User: The target is a putative pterin-4-alpha-carbinolamine dehydratase from Pseudomonadota.

Target sequence: MSDLKDDVQELVANGWELNADSTRLEKEFVFANFVAAFGFMTQAAIWAEKLNHHPEWSNVYKTVNVGLTTHDTGGLSELDVKLARKMDAIAG

Starting minibinder: DLEEKLIAEFDKAADEFFAAKKGKFDESLKQVFKAQARQFVQYFFEMRESGIIDYSDEEMEEAAKEFFRENQEAIIKLADEDDDD

Here is the predicted structure of the unmutated complex.
Amino acid sequence: MSDLKDDVQELVANGWELNADSTRLEKEFVFANFVAAFGFMTQAAIWAEKLNHHPEWSNVYKTVNVGLTTHDTGGLSELDVKLARKMDAIAG
Amino acid sequence: DLEEKLIAEFDKAADEFFAAKKGKFDESLKQVFKAQARQFVQYFFEMRESGIIDYSDEEMEEAAKEFFRENQEAIIKLADEDDDD
Repeated sequence: MSDLKDDVQELVANGWELNADSTRLEKEFVFANFVAAFGFMTQAAIWAEKLNHHPEWSNVYKTVNVGLTTHDTGGLSELDVKLARKMDAIAG
Repeated sequence: DLEEKLIAEFDKAADEFFAAKKGKFDESLKQVFKAQARQFVQYFFEMRESGIIDYSDEEMEEAAKEFFRENQEAIIKLADEDDDD
């Protein structure tokens, strides 16, 4: 049984922000240019489709803002953690 | 025009790429990649039209092809990681 709180704290240590009621993780990714930012989103979208779990996110030029939550639970789940880890790995 | 040319080229190249990878990827992953590649080209040209970037046609084409190539390589890498999951 994984400890979701420990997993979330690892993500916070890697730059994710946890909201006040611990229901959402957010992170801003800044890339060298639009090509890199969109490449990140393309790879992340493929993982999101594989996991059937999709982020709430936006892109402005070379910046991508990501929010992760699980609406079914009204908070965070293992899928949020897994997708966040993939995003960190893609961004490098 | 160059935008339409690149969209058509990437669409065809994606079909060929996924056909060559028989059984490694399901159809939904192929369609996500194709949609993202098309959307990239559309937004990239929109940025030039709006003045955010100032690239020549040759620079636009070179950067777009690099995007496509790098993302194909990354998708192969993702498939290999999934095999270990």

Advisor: All structures and binding effects discussed here are computed, not measured.

User: What does L78I do, in the binder's third helix?

Advisor: It is predicted to bind much better and becomes the running best. Leu78 touches only the target's Trp47, whereas Ile78 also reaches Gln43 and Ile46 and makes a backbone hydrogen bond with Lys50. The binder's Glu81 now engages Trp47 and Lys50 too. Earlier branching probably fits this surface more snugly.

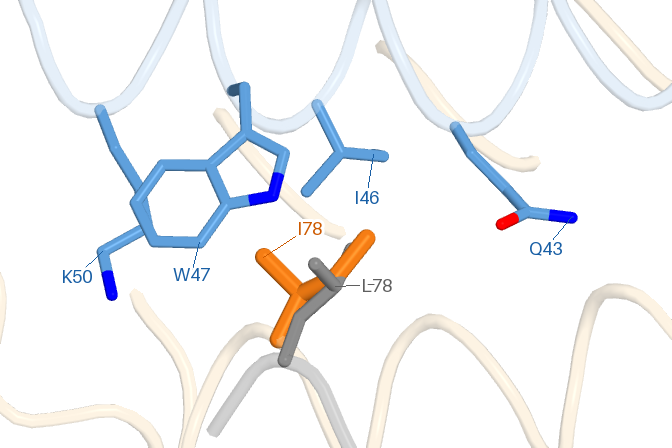
L78I beside Gln43, Ile46, Trp47 and Lys50, with the old side chain gray, the new one orange and target residues blue. Here and below, any dashes link polar atoms that lie close in one sampled model; the text counts only contacts that most of the models share.

User: And E81W, a turn further along?

Advisor: This variant underperforms the running best in silico. Trp81 still lies against the target's Trp47 but loses the backbone hydrogen bond with Lys50. An acid may suit this lysine-flanked spot better than a bulky ring.

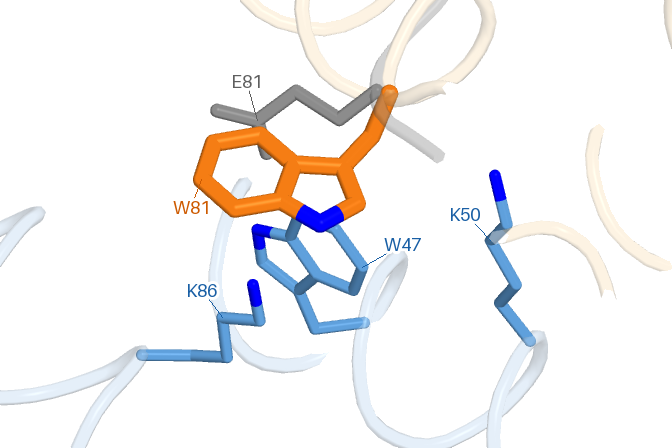
E81W with the target's Trp47, Lys50 and Lys86.

User: What about I53H with A74D?

Advisor: The pair is predicted to bind far worse. In the loop, His53 keeps isoleucine's contact with the target's Tyr61, while Asp74 adds a hydrogen bond to Gln43. However, the binder's Phe44 and Phe67 both leave Val35. Disturbed packing may outweigh the new bond, though neither mutation can be blamed individually.

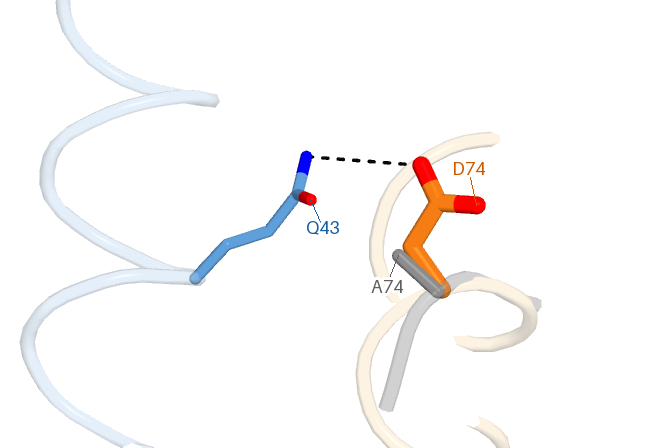
A74D next to the target's Gln43.

User: How does F33L fare, in the second helix?

Advisor: It underperforms by a wide margin in silico. Phe33 rests on the target's Thr42, which leucine scarcely reaches, and the binder's Leu29 loses touch with Lys50. The larger ring apparently fills space that leucine cannot.

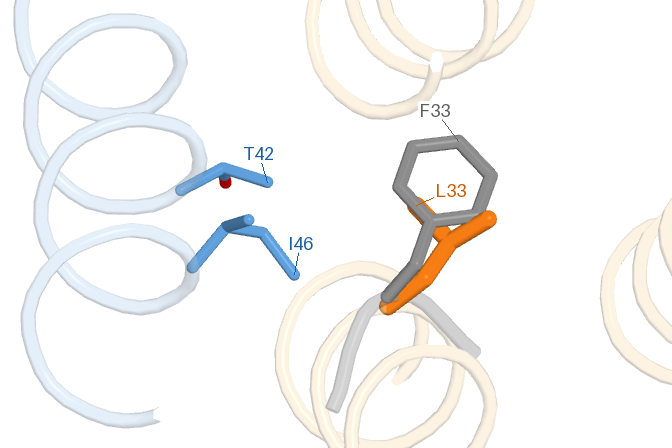
F33L near the target's Thr42 and Ile46.

User: Suppose A63W and D85Y go in together?

Advisor: Predicted binding is about the same, so neither is kept. Trp63 settles on the target's Val35, which alanine only grazes, and Tyr85 brings the previously unengaged binder tail against the target's Leu79 and Lys82. Extra contact need not bring a gain.

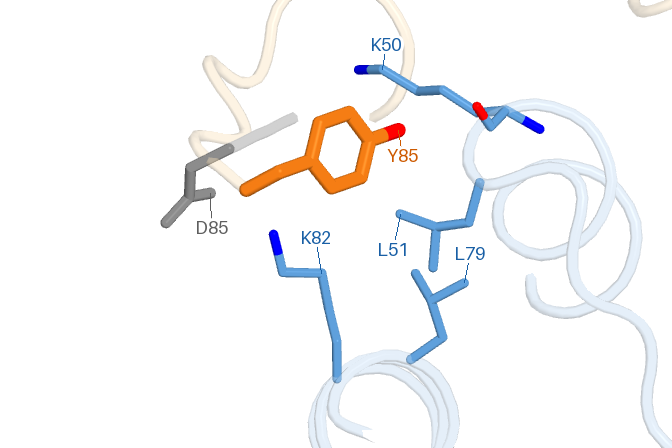
D85Y with the target's Lys50, Leu51, Leu79 and Lys82.

User: What happens with S28Y?

Advisor: The variant is predicted to bind worse. Tyrosine, like serine, hydrogen-bonds to the target's Glu49, but the binder's Leu29 slips off Glu49 and its Val32 off Ala45. The bulkier residue may displace this stretch of the second helix.

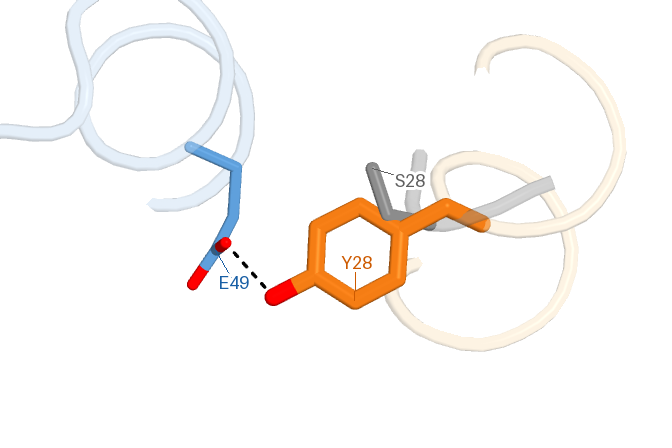
S28Y beside the target's Glu49.

User: And L29E, next door?

Advisor: It outperforms the running best in silico and takes its place. Leu29 lies against the target's Glu49 and Lys50, while Glu29 concentrates on Lys50 and forms a salt bridge. The binder's Ile78 gives up Ile46 and its backbone bond, packing against Lys50 instead. Charge pairing plausibly drives the gain.

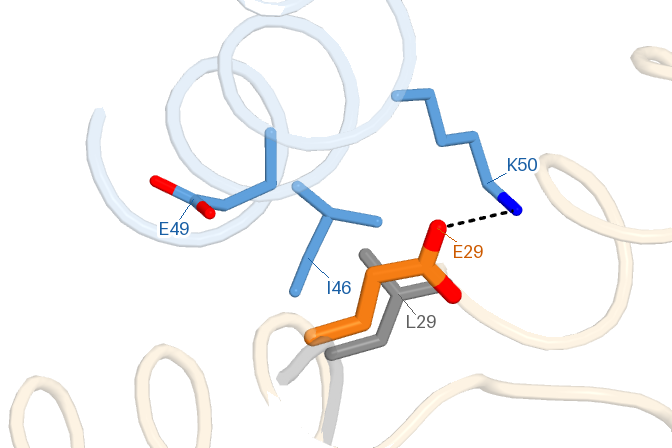
L29E with the target's Ile46, Glu49 and Lys50.

User: What comes of F67D plus E81R, both in the third helix?

Advisor: Predicted binding is far worse, and no reliable bound arrangement emerges. In the running best, Phe67 covers the target's Val35, Phe38 and Gly39, and Glu81 forms a salt bridge with Lys86. Putting an acid on a nonpolar patch and an arginine beside a lysine could each be costly.

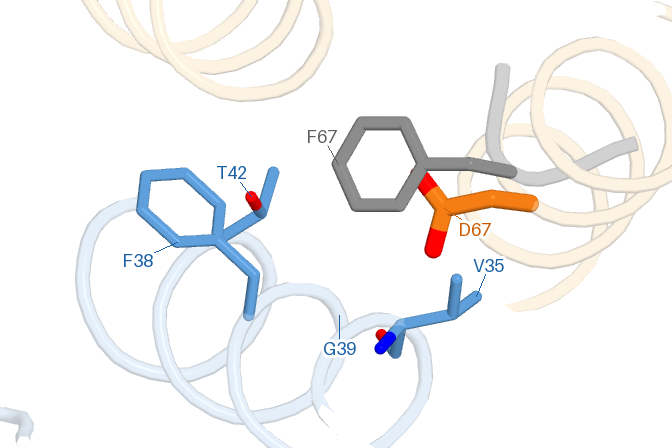
F67D with the target's Val35, Phe38, Gly39 and Thr42.

User: How about S28G with Q36M?

Advisor: They perform much like the running best in silico and are not carried forward. Gly28 loses serine's hydrogen bond to the target's Glu49, while Met36 retains glutamine's contacts with Phe38 and Thr42 and adds Met41. The effects may cancel, or both may be small.

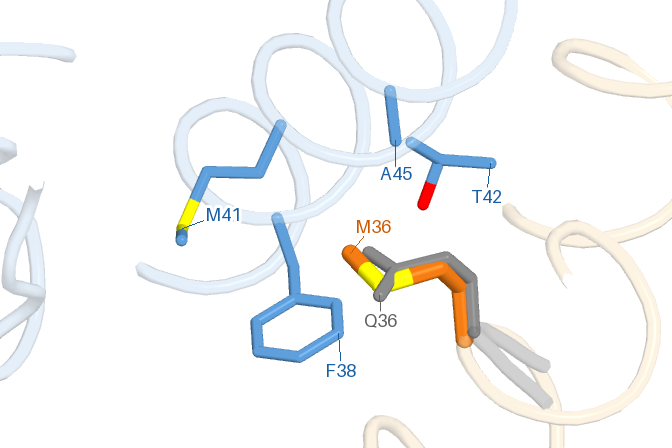
Q36M among the target's Phe38, Met41, Thr42 and Ala45.

User: What does F40L do, midway along the second helix?

Advisor: It is predicted to bind much worse. Phe40 nestles among the target's Phe34, Val35 and Phe38, and with leucine the binder cannot be placed with confidence. Being hydrophobic seems insufficient here without the ring's size and shape.

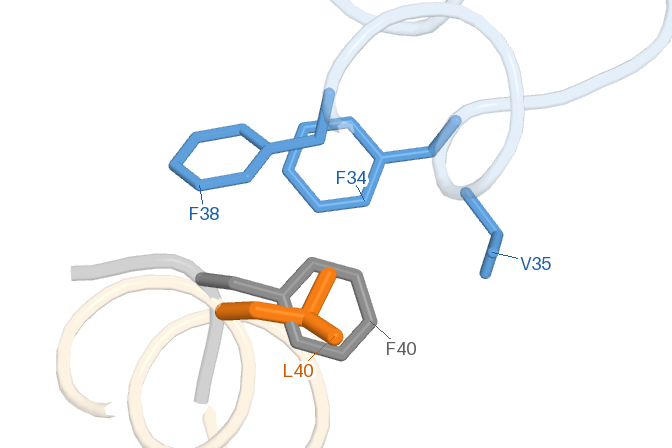
F40L with the target's Phe34, Val35 and Phe38.

User: And F40I combined with F67W?

Advisor: This variant underperforms heavily in silico, again without a dependable docked structure. Both original phenylalanines press on the target's Val35 and Phe38. Isoleucine may leave a gap and tryptophan may crowd the patch, but their effects cannot be separated.

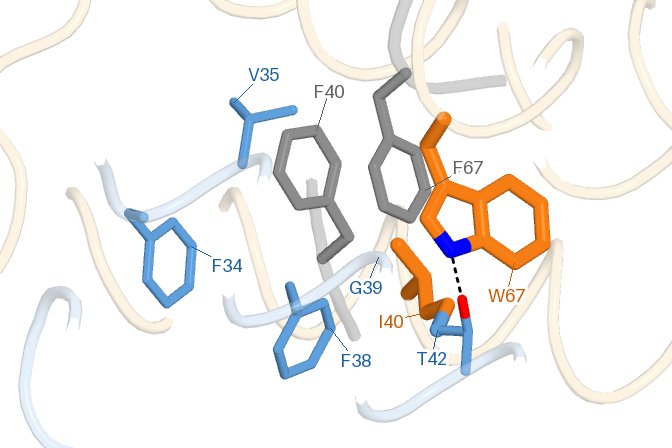
F67W and F40I with the target's Phe34, Val35, Phe38, Gly39 and Thr42.

User: What is the result of F44Y?

Advisor: It is predicted to bind worse. Either ring sits on the target's Phe34 and Val35, so the contacts don't explain the drop. Possibly the added hydroxyl is unwelcome in these nonpolar surroundings.

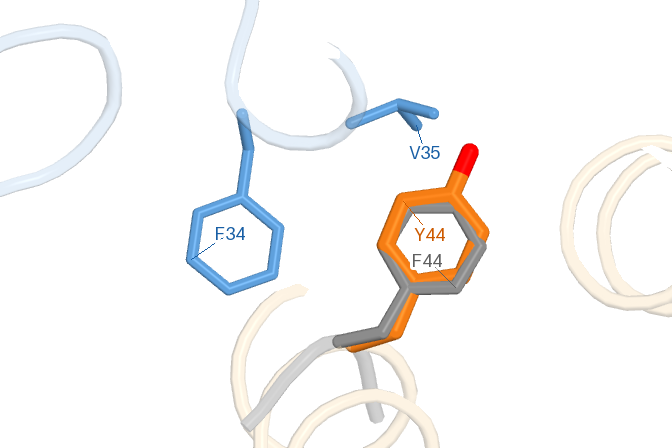
F44Y against the target's Phe34 and Val35.

User: What about F67N alone?

Advisor: In silico, it underperforms by a long way. Asparagine keeps the target's Val35 but loses Phe38 and Gly39. The binder's Phe44 also leaves Val35, and its Asn71 no longer hydrogen-bonds to Gln43. This suggests that Phe67 supports neighboring contacts as well as covering the patch itself.

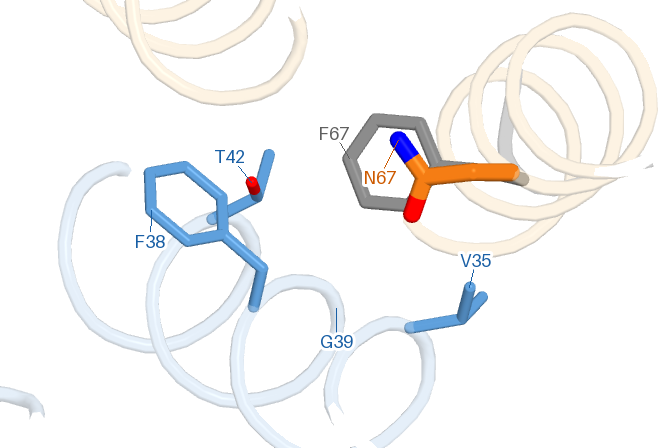
F67N with the target's Val35, Phe38, Gly39 and Thr42.

User: How do M47L and D84N fare together?

Advisor: The pair is predicted to bind better and becomes the running best. Leu47 touches the target's Phe34 and Tyr61, as methionine does, and the binder's Ile53 gains contact with Tyr61. Position 84 has no lasting target contact either way. Better packing around Tyr61 is plausible, but removing a negative charge could also contribute.

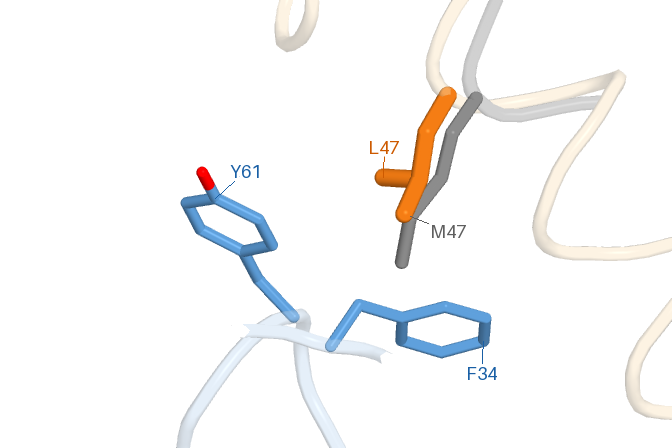
M47L beside the target's Phe34 and Tyr61.

User: What about E29L with Q36V?

Advisor: The variant is predicted to bind far worse. Leu29 shifts to the target's Ile46 and Glu49, giving up the Lys50 salt bridge, and Val36 touches Phe38 and Thr42 without glutamine's hydrogen bond to Thr42. The binder's Ser28 and Asn71 lose their hydrogen bonds too. The drop fits the earlier preference for Glu29, though valine's share is unknown.

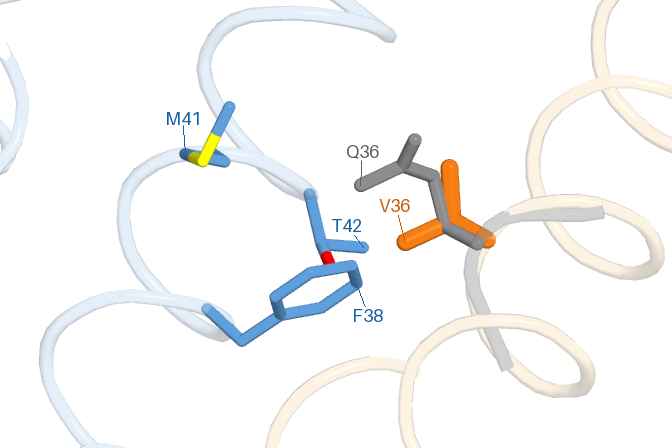
Q36V with the target's Phe38, Met41 and Thr42.

User: And N71Q, in the third helix?

Advisor: Predicted binding is essentially unchanged, so Asn71 stays. Glutamine preserves the hydrogen bond to the target's Gln43 and additionally touches Gly39 and Thr42. Either amide seems adequate.

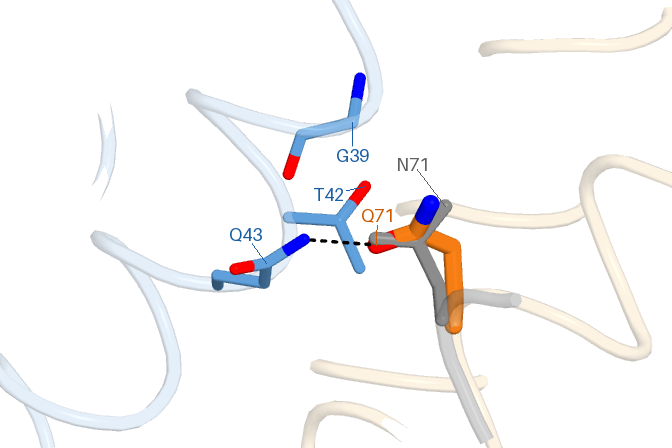
N71Q near the target's Gly39, Thr42 and Gln43.

User: What does D83K do, near the binder's C-terminus?

Advisor: It roughly matches the running best in silico and is not kept. Neither aspartate nor lysine makes steady contact with the target, which probably explains why the charge reversal is tolerated.

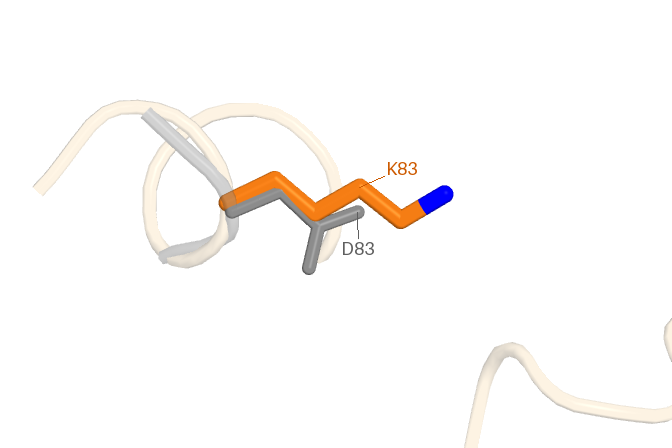
D83K, with no target residue close enough to be drawn.

User: Which design is best overall?

Advisor: The one carrying L78I, L29E, M47L and D84N. It has a confidently modelled interface and is predicted to bind far better than the starting design.

Final sequence: DLEEKLIAEFDKAADEFFAAKKGKFDESEKQVFKAQARQFVQYFFELRESGIIDYSDEEMEEAAKEFFRENQEAIIKIADEDDND

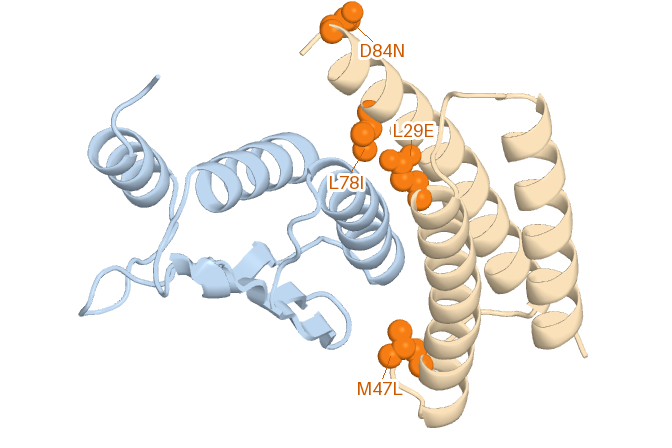
The final complex, with the target pale blue, the binder pale orange and side chains that differ from the start as orange spheres.

User: What does this target want from a binder?

Advisor: The predictions favor phenylalanines at binder positions 40, 44 and 67, covering the target's nonpolar patch of Phe34, Val35 and Phe38, and another at 33 against Thr42. They also favor isoleucine at 78 beside the target's Trp47. Leucine at 47, against Phe34 and Tyr61, looks suitable, though its gain appears only together with D84N.

Around the target's lysines, the models favor acids: the binder's Glu29 pairs with Lys50 and its Glu81 with Lys86. The binder's Asp82 and Asp85 form similar salt bridges, though their individual value is untested. Either amide serves at binder position 71, facing Gln43, and position 83 tolerates either charge.

The predictions argue against shrinking the binder's Phe33 or Phe40, adding polarity at 44 or 67, and placing bulky rings at 28 or 81. They reward well-fitted packing and matched charges more than added contact alone.